# Fitting a nanobody to the helices of a trigger factor domain protein

A surface that mixes oily and charged side chains poses a chemical problem: a binder has to cover the hydrocarbon without stranding polar groups away from water. The target here, a trigger factor C-terminal domain-containing protein from Candidatus Nomurabacteria, has such a surface. Its helices present L56, L64, F67 and L71 near the acidic E48 and E68 and the amides N49 and N52.

Every structure and outcome below came from a model's prediction of the interface, and none was measured in a lab.

The target sequence: MSNDIKNLSVDEMVDQFISQLVVEAEMDKDLEEDVLNQLKSDLRERLENRINAVILSQISENKLEEFEKLLNTGDKNTTQAFCSENIPNLNELIASEFLEFRNRYISQLK

The starting nanobody, 120 residues long: QVQLQESGGGLVQPGGSLRLSCAASGLTSRFNPMSWYRQAPGKERELVATTKNIVGSTQYADSVKGRFTISRDNAKNTVSLQMNSLKPEDTAVYYCNLKVFRRSGSKDYWGQGTQVTVSS

This is the structural model for those sequences.
Amino acid sequence: MSNDIKNLSVDEMVDQFISQLVVEAEMDKDLEEDVLNQLKSDLRERLENRINAVILSQISENKLEEFEKLLNTGDKNTTQAFCSENIPNLNELIASEFLEFRNRYISQLK
Amino acid sequence: QVQLQESGGGLVQPGGSLRLSCAASGLTSRFNPMSWYRQAPGKERELVATTKNIVGSTQYADSVKGRFTISRDNAKNTVSLQMNSLKPEDTAVYYCNLKVFRRSGSKDYWGQGTQVTVSS
């Protein structure tokens, strides 16, 4: 697990987590490369949707218009800074979603 | 209630272009991503393109990269798919999708689809 996780964008944290999850589940040893890449893509989409839902639930109603305008610019750095400023426990919330996602996924393999 | 209406499908020759459009009504959240999927006869529905969101960038299926462009007009709550350099393999029913985020997962809303046929 990377010691630099707190220096990563949320997108990068998701990518790293998905890569580590498939290794933990030993899917990288069991699947052809193209099948493994499709699995990673499916898992990433599911996890992204969960994190997006959490972020939206934490942004106060009176800041949603500003947030939409930032998203429409396409500037990921500015959007991430807005989220960090307006969701003080953002990294903890993301870590909790990662753990829950991992536990569900591993449970389904049994 | 959420309603999605696709338009712009049709018959086109290989190498041609079409522009699909989808208007969403009912649910007006500006944060719900919109996507295009397609389903060819005898195949499963597959993602073609999805709009950028808070987490996650604009994505395209490998088979359409460089040829298709997804765009969104949040003011009109409309997503479009510009399809260039069309191939017979692009023949399919194209579906508009709107995804509503939830903690336990997302809920998807689908349009009725629009047929795209690429044939000489």
């Amino acid at each position: 697990m990377s010691n630099d996780i707190k220096n990563l964008s949320v997108d990068e944290m998701v990518d790293q987590f998905i890569s580590q999850l498939v290794v933990e589940a030993e899917m990288d040893k069991d699947l052809e490369e193209d099948v493994l890449n499709q699995l990673k893509s499916d898992l990433r989409e599911r996890l992204e949707n969960r994190i997006n839902a959490v972020i939206l639930s934490q942004i106060s109603e009176n800041k949603l218009e500003e947030f939409e305008k930032l998203l429409n610019t396409g500037d990921k750095n500015t959007t991430q800074a807005f989220c960090s400023e307006n969701i003080p426990n953002l990294n903890e919330l993301i870590a909790s979603e990662f753990l829950e996602f991992r536990n569900r996924y591993i449970s389904q393999l049994k | 209630q959420v309603q999605l209406q696709e338009s712009g499908g049709g018959l086109v020759q290989p190498g041609g272009s079409l522009r699909l459009s989808c208007a969403a009504s009912g649910l007006t959240s500006r944060f719900n991503p919109m996507s295009w999927y397609r389903q060819a006869p005898g195949k499963e529905r597959e993602l073609v393109a999805t709009t950028k969101n808070i987490v996650g960038s604009t994505q395209y299926a490998d088979s359409v990269k460089g040829r298709f462009t997804i765009s969104r007009d949040n003011a009109k709550n409309t997503v479009s798919l510009q399809m260039n350099s069309l191939k017979p393999e692009d023949t399919a029913v194209y579906y508009c999708n709107l995804k509503v985020f939830r903690r336990s997962g997302s809920k998807d809303y689908w349009g009725q689809g629009t047929q795209v046929t690429v044939s000489s």

Numbering runs sequentially along each chain, rather than by an antibody scheme. At the start, the nanobody's CDR1 lay against the target's leucines and E68, CDR2 reached from L71 across to D11, and CDR3 followed the helix around N49. A script chose the replacements, all in the nanobody. Each variant was compared with the parent sequence, meaning the best design up to that point.

## Contacts across the CDR loops

The first variant combined R30D in CDR1, K52N in CDR2 and R103S in CDR3, and it underperformed in silico. In the parent, R30 formed a salt bridge with the target's E68, while K52 touched its G74 and R103 its V54. The variant could not be placed reliably. An aspartate facing E68 could repel it, but the replacements were not separated, and none was kept.

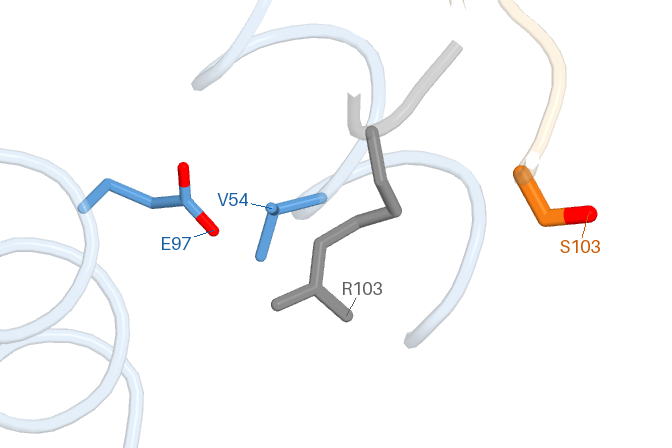
R103S near the target's V54 and E97, with the variant laid onto the parent's pose; close-ups show the old side chain in gray, the new in orange and target residues in blue. Throughout, dashed lines are the polar contacts of just the one model drawn; the text goes by what most predictions agree on, which may be fewer bonds.

With F101Y in CDR3, predicted affinity was higher. Phenylalanine had rested against the target's N49, N52, A53 and L56. Tyrosine kept those contacts and added a hydrogen bond to N52, while the nanobody's framework N74 gained one to the target's E68. A ring bearing a hydroxyl seems well suited to this partly polar patch. The variant became the parent sequence.

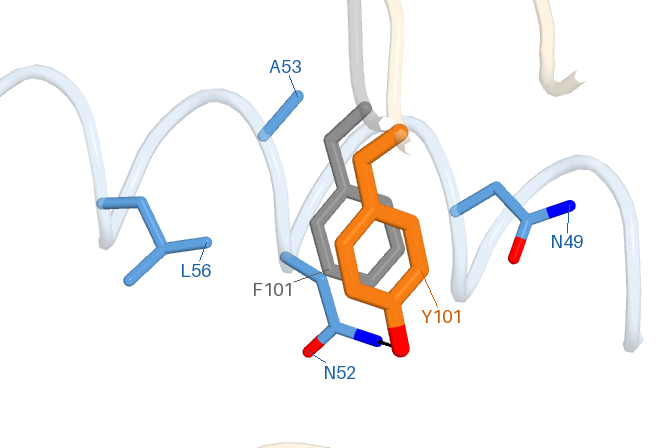
F101Y among the target's N49, N52, A53 and L56.

N53R in CDR2 outperformed the new parent in silico by a wide margin and was carried forward. Both residues made a backbone hydrogen bond to the target's K76. Nearby, the nanobody's V55 settled against the target's N52, while its S106 lost a hydrogen bond to N49. Arginine may complement the target's acidic surface, but these contacts do not explain so large a gain.

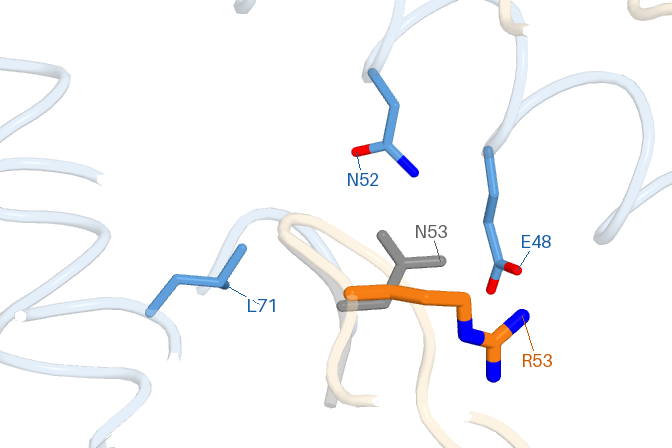
N53R with the target's E48, N52 and L71.

Next came R103L in CDR3, for which predicted affinity was far lower. In this parent, arginine lay against the target's V54 and formed a salt bridge with E97. With leucine, the model found no dependable arrangement. The charge pair may have mattered in this particular sequence context, and the parent stayed unchanged.

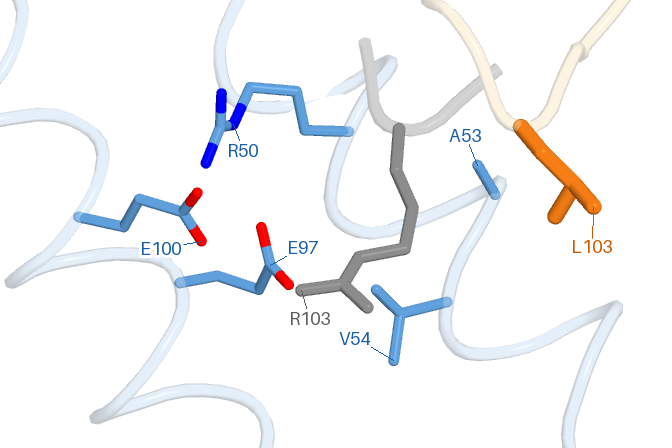
R103L laid onto the parent's pose, near the target's R50, A53, V54, E97 and E100.

## The hydrophobic patch and the CDR2 turn

A variant carrying F31Y in CDR1, G56S in CDR2 and S106Y in CDR3 underperformed badly in silico and was dropped. F31 had nestled among the target's L56, L64, F67, E68 and L71. G56 had made backbone hydrogen bonds to D11 and K76, and S106 had touched N49. Each replacement added bulk, so crowding is plausible, but the model's placement was too uncertain to identify a cause.

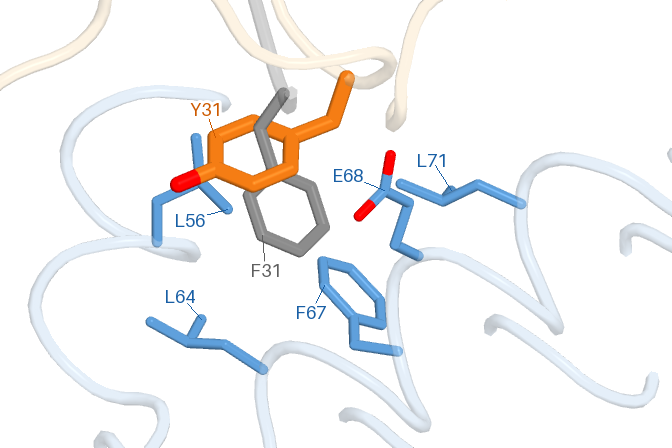
F31Y beside the target's L56, L64, F67, E68 and L71.

For R30M, I54V and R103N together, predicted affinity was much lower. Methionine touched the target's E68 and L71 but could not keep the salt bridge. The shorter valine in CDR2 held I55 and F67 and reached T79, but gave up L56 and L71, and its backbone hydrogen bond moved from K76 to the target's N52. Asparagine at 103 found no lasting partner, and the nanobody's Y101 lost its hydrogen bond. Any of these losses could have contributed, and the parent was retained.

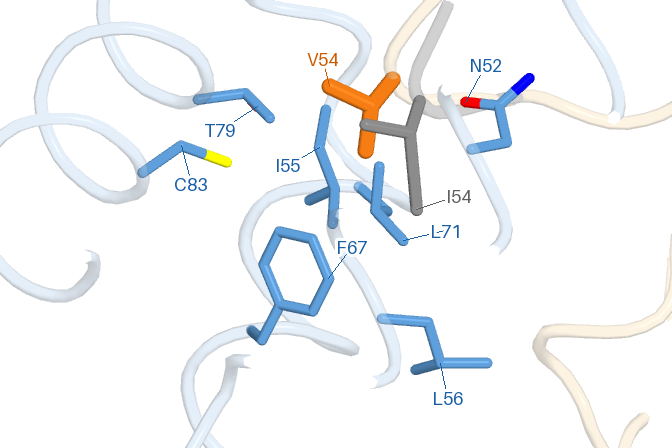
I54V among the target's N52, I55, L56, F67, L71, T79 and C83.

G56D, tried alone, also underperformed heavily in silico and was discarded. Glycine's backbone had bonded to the target's D11 and K76, whereas the aspartate variant had no convincing position on the target. Charge repulsion from D11 is possible. Since neutral serine also appeared in a poor variant, the broader inference is that this turn needs glycine's small size or backbone freedom.

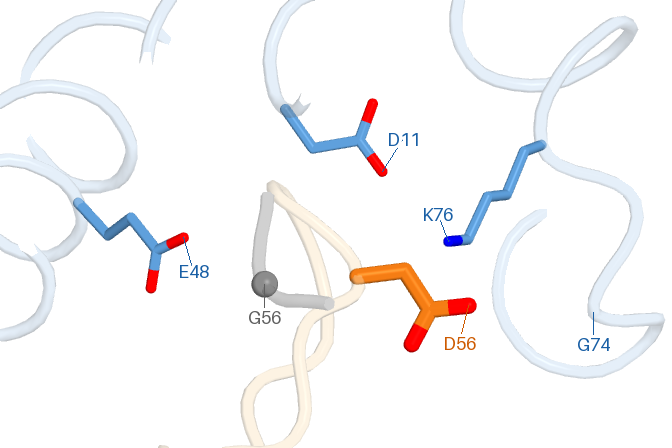
G56D near the target's D11, E48, G74 and K76.

K52S in CDR2 left predicted affinity about the same. Lysine had lain along the target's N72, T73 and G74, while serine touched L71 and hydrogen-bonded to its backbone. The nanobody's I54 switched its backbone bond from K76 to Q80, and its R103 came near the like-charged R50 of the target. Gains and losses may have cancelled, and the parent kept its lysine.

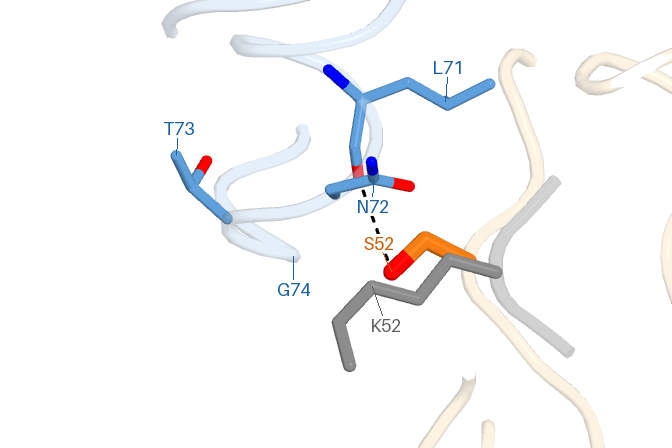
K52S beside the target's L71, N72, T73 and G74.

## Around the target's L56

Y101N in CDR3 underperformed in silico and was not adopted. Tyrosine had spanned the target's N49, N52, A53 and L56 and hydrogen-bonded to N52, but asparagine reached only N49. Polarity alone was apparently insufficient without a ring to cover the helix and position the polar group.

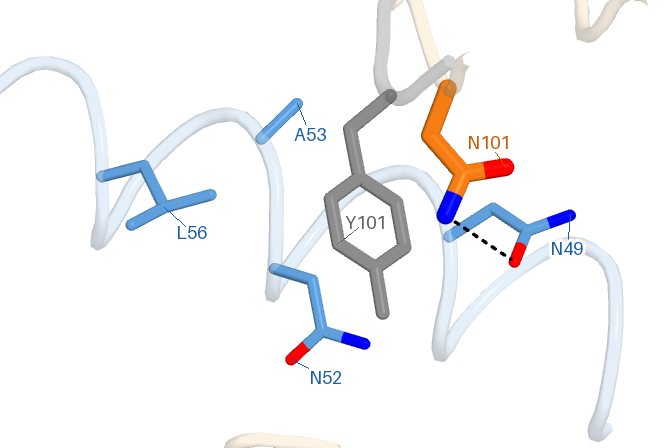
Y101N with the target's N49, N52, A53 and L56.

For F31K in CDR1, predicted affinity was higher, and the variant became the parent sequence. Lysine kept contact with the target's L56 and F67 but let go of L64, E68 and L71. In CDR2, K52 gained a hydrogen bond to the target's G74 backbone, and I54 reached C83 and traded its K76 bond for one to Q80. Lysine's long, flexible chain may cover hydrophobic surface while letting the neighboring loop resettle, though the contacts alone do not account for the gain.

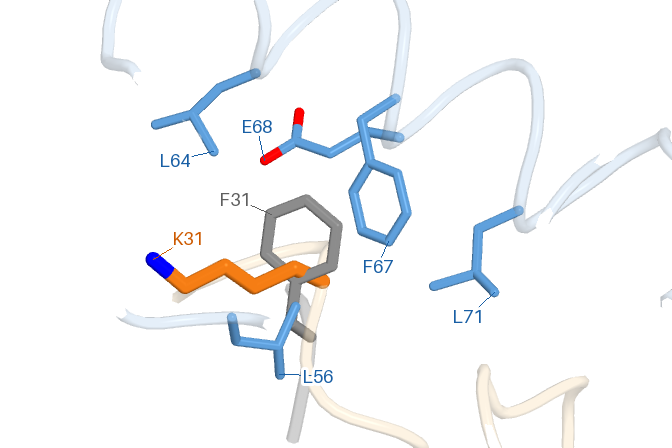
F31K beside the target's L56, L64, F67, E68 and L71.

## The loop at G74 and the flanks of the site

P33V in CDR1, K52P in CDR2 and R103L in CDR3 jointly outperformed the parent in silico, and all were carried forward. Position 33 had no persistent target contact before or after. Proline at 52 exchanged lysine's hydrogen bond for a seat against the target's L71, N72 and G74. Leucine lost the E97 salt bridge but kept V54, added S57 and made a backbone hydrogen bond to R50. The nanobody's R53 now formed a salt bridge with E48, and its I54 returned to K76.

No single replacement can take the credit. Still, R103L had done very poorly alone in an earlier parent, so its effect probably depended on the surrounding sequence.

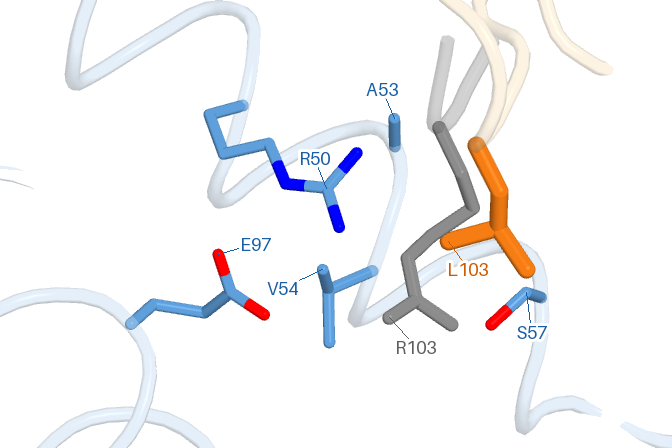
R103L among the target's R50, A53, V54, S57 and E97.

With K31T in CDR1, predicted affinity was far lower, so lysine stayed. It had been leaning on the target's L56 and L64, and the threonine variant yielded no trustworthy complex. A short, branched side chain probably cannot reach surface that both lysine and phenylalanine covered.

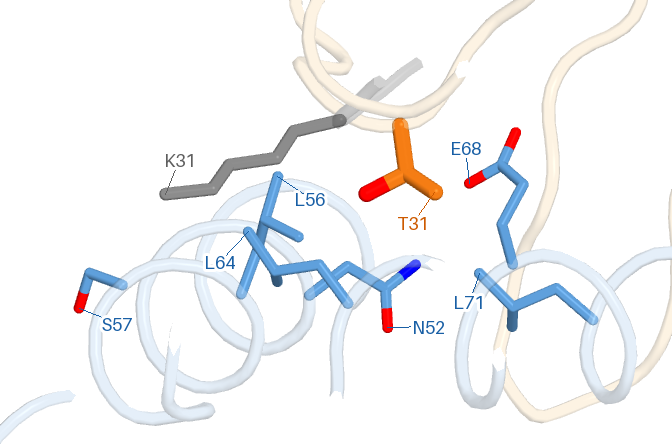
K31T near the target's N52, L56, S57, L64, E68 and L71.

The combination of P52S and V55P in CDR2 with Y101L in CDR3 underperformed sharply in silico and was set aside. P52 had sat against the target's L71, N72 and G74. V55 had touched V10 and E48 and made a backbone bond to the target's N52, which also partnered Y101. The model could not settle on a placement. Proline lacks a backbone NH and leucine lacks a hydroxyl, so both bonds to N52 were at risk, though neither effect was isolated.

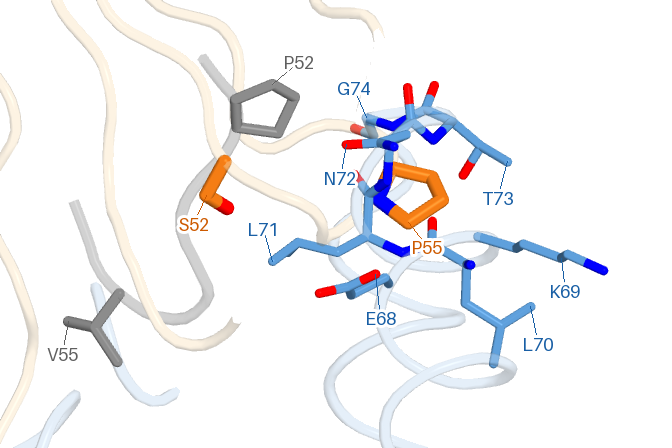
The V55P and P52S variant laid onto the parent's pose, with target residues E68 through G74.

## The helix from E48 to S57

Y101F restored the original CDR3 residue, and predicted affinity was much lower. Phenylalanine kept the target's A53 and L56 and picked up S57, but lost N52 altogether, and the nanobody adopted a different pose. In line with the earlier gain from F101Y, the hydroxyl appears to help fix the loop's position. Tyrosine was retained.

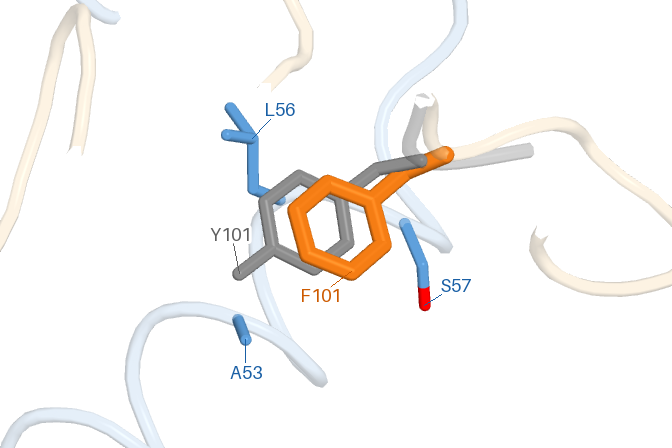
Y101F by the target's A53, L56 and S57, with the old nanobody laid onto the new pose.

R53G in CDR2 underperformed the parent in silico by a large margin and was dropped. Arginine had supplied a salt bridge to the target's E48 and a backbone bond to K76, and with glycine the predicted complex was unreliable. Arginine had beaten asparagine before that bridge appeared, so its length or influence on loop shape may matter alongside its charge.

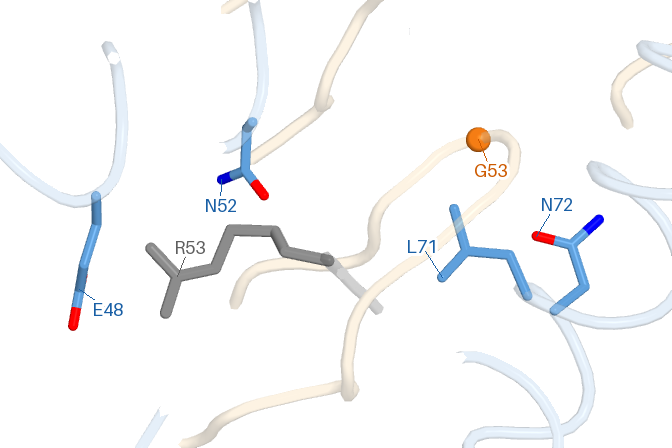
R53G laid onto the parent's pose, near the target's E48, N52, L71 and N72.

S106Q in CDR3 performed on a par with the parent in silico. Serine only grazed the target's N49 and A53, while the longer glutamine rested against N49. This peripheral contact seemed to add little, and serine remained.

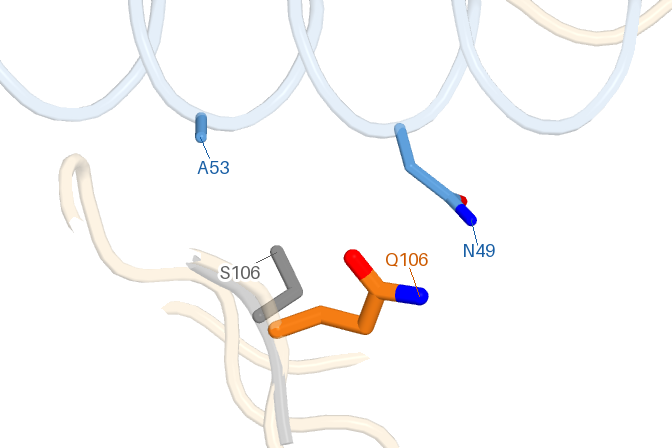
S106Q beside the target's N49 and A53.

## The assembled interface

The best design carried F31K, P33V, K52P, N53R, F101Y and R103L. Its predicted affinity was far higher than the starting nanobody's, and its interface was modelled with confidence.

Its sequence: QVQLQESGGGLVQPGGSLRLSCAASGLTSRKNVMSWYRQAPGKERELVATTPRIVGSTQYADSVKGRFTISRDNAKNTVSLQMNSLKPEDTAVYYCNLKVYRLSGSKDYWGQGTQVTVSS

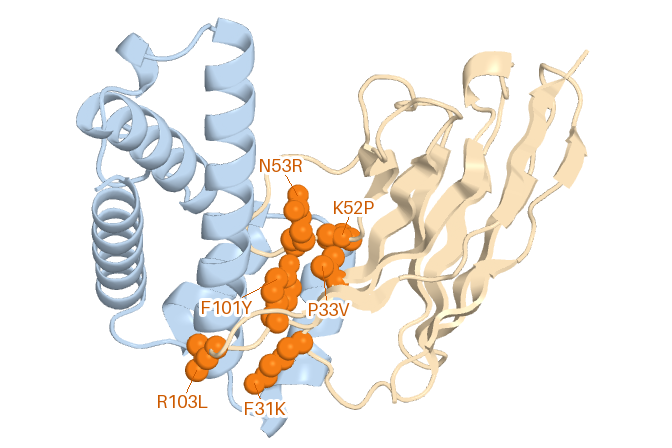
The whole final complex, with the target in pale blue, the nanobody in pale orange and side chains that differ from the start as orange spheres.

## What this target wants from a binder

The predictions most clearly favor tyrosine at nanobody position 101, covering the target's A53 and L56 while bonding to N52, and arginine at 53, within reach of E48. They also favor a long, flexible side chain at 31 against L56 and L64, and glycine at 56, whose backbone meets D11 and K76.

Other preferences rest on combined replacements and are less certain. The best model used the nanobody's I54 against the target's I55, L56 and F67, its V55 against V10 and E48, and its R30 opposite E68. Proline at 52 and leucine at 103 were favored as a set with valine at 33. Position 106 accepted either serine or glutamine.

The predictions argue against shortening the side chains at 31 or 53, adding one at 56, or removing either the ring or the hydroxyl at 101. They also caution against moving leucine into 103 without regard to the rest of the sequence.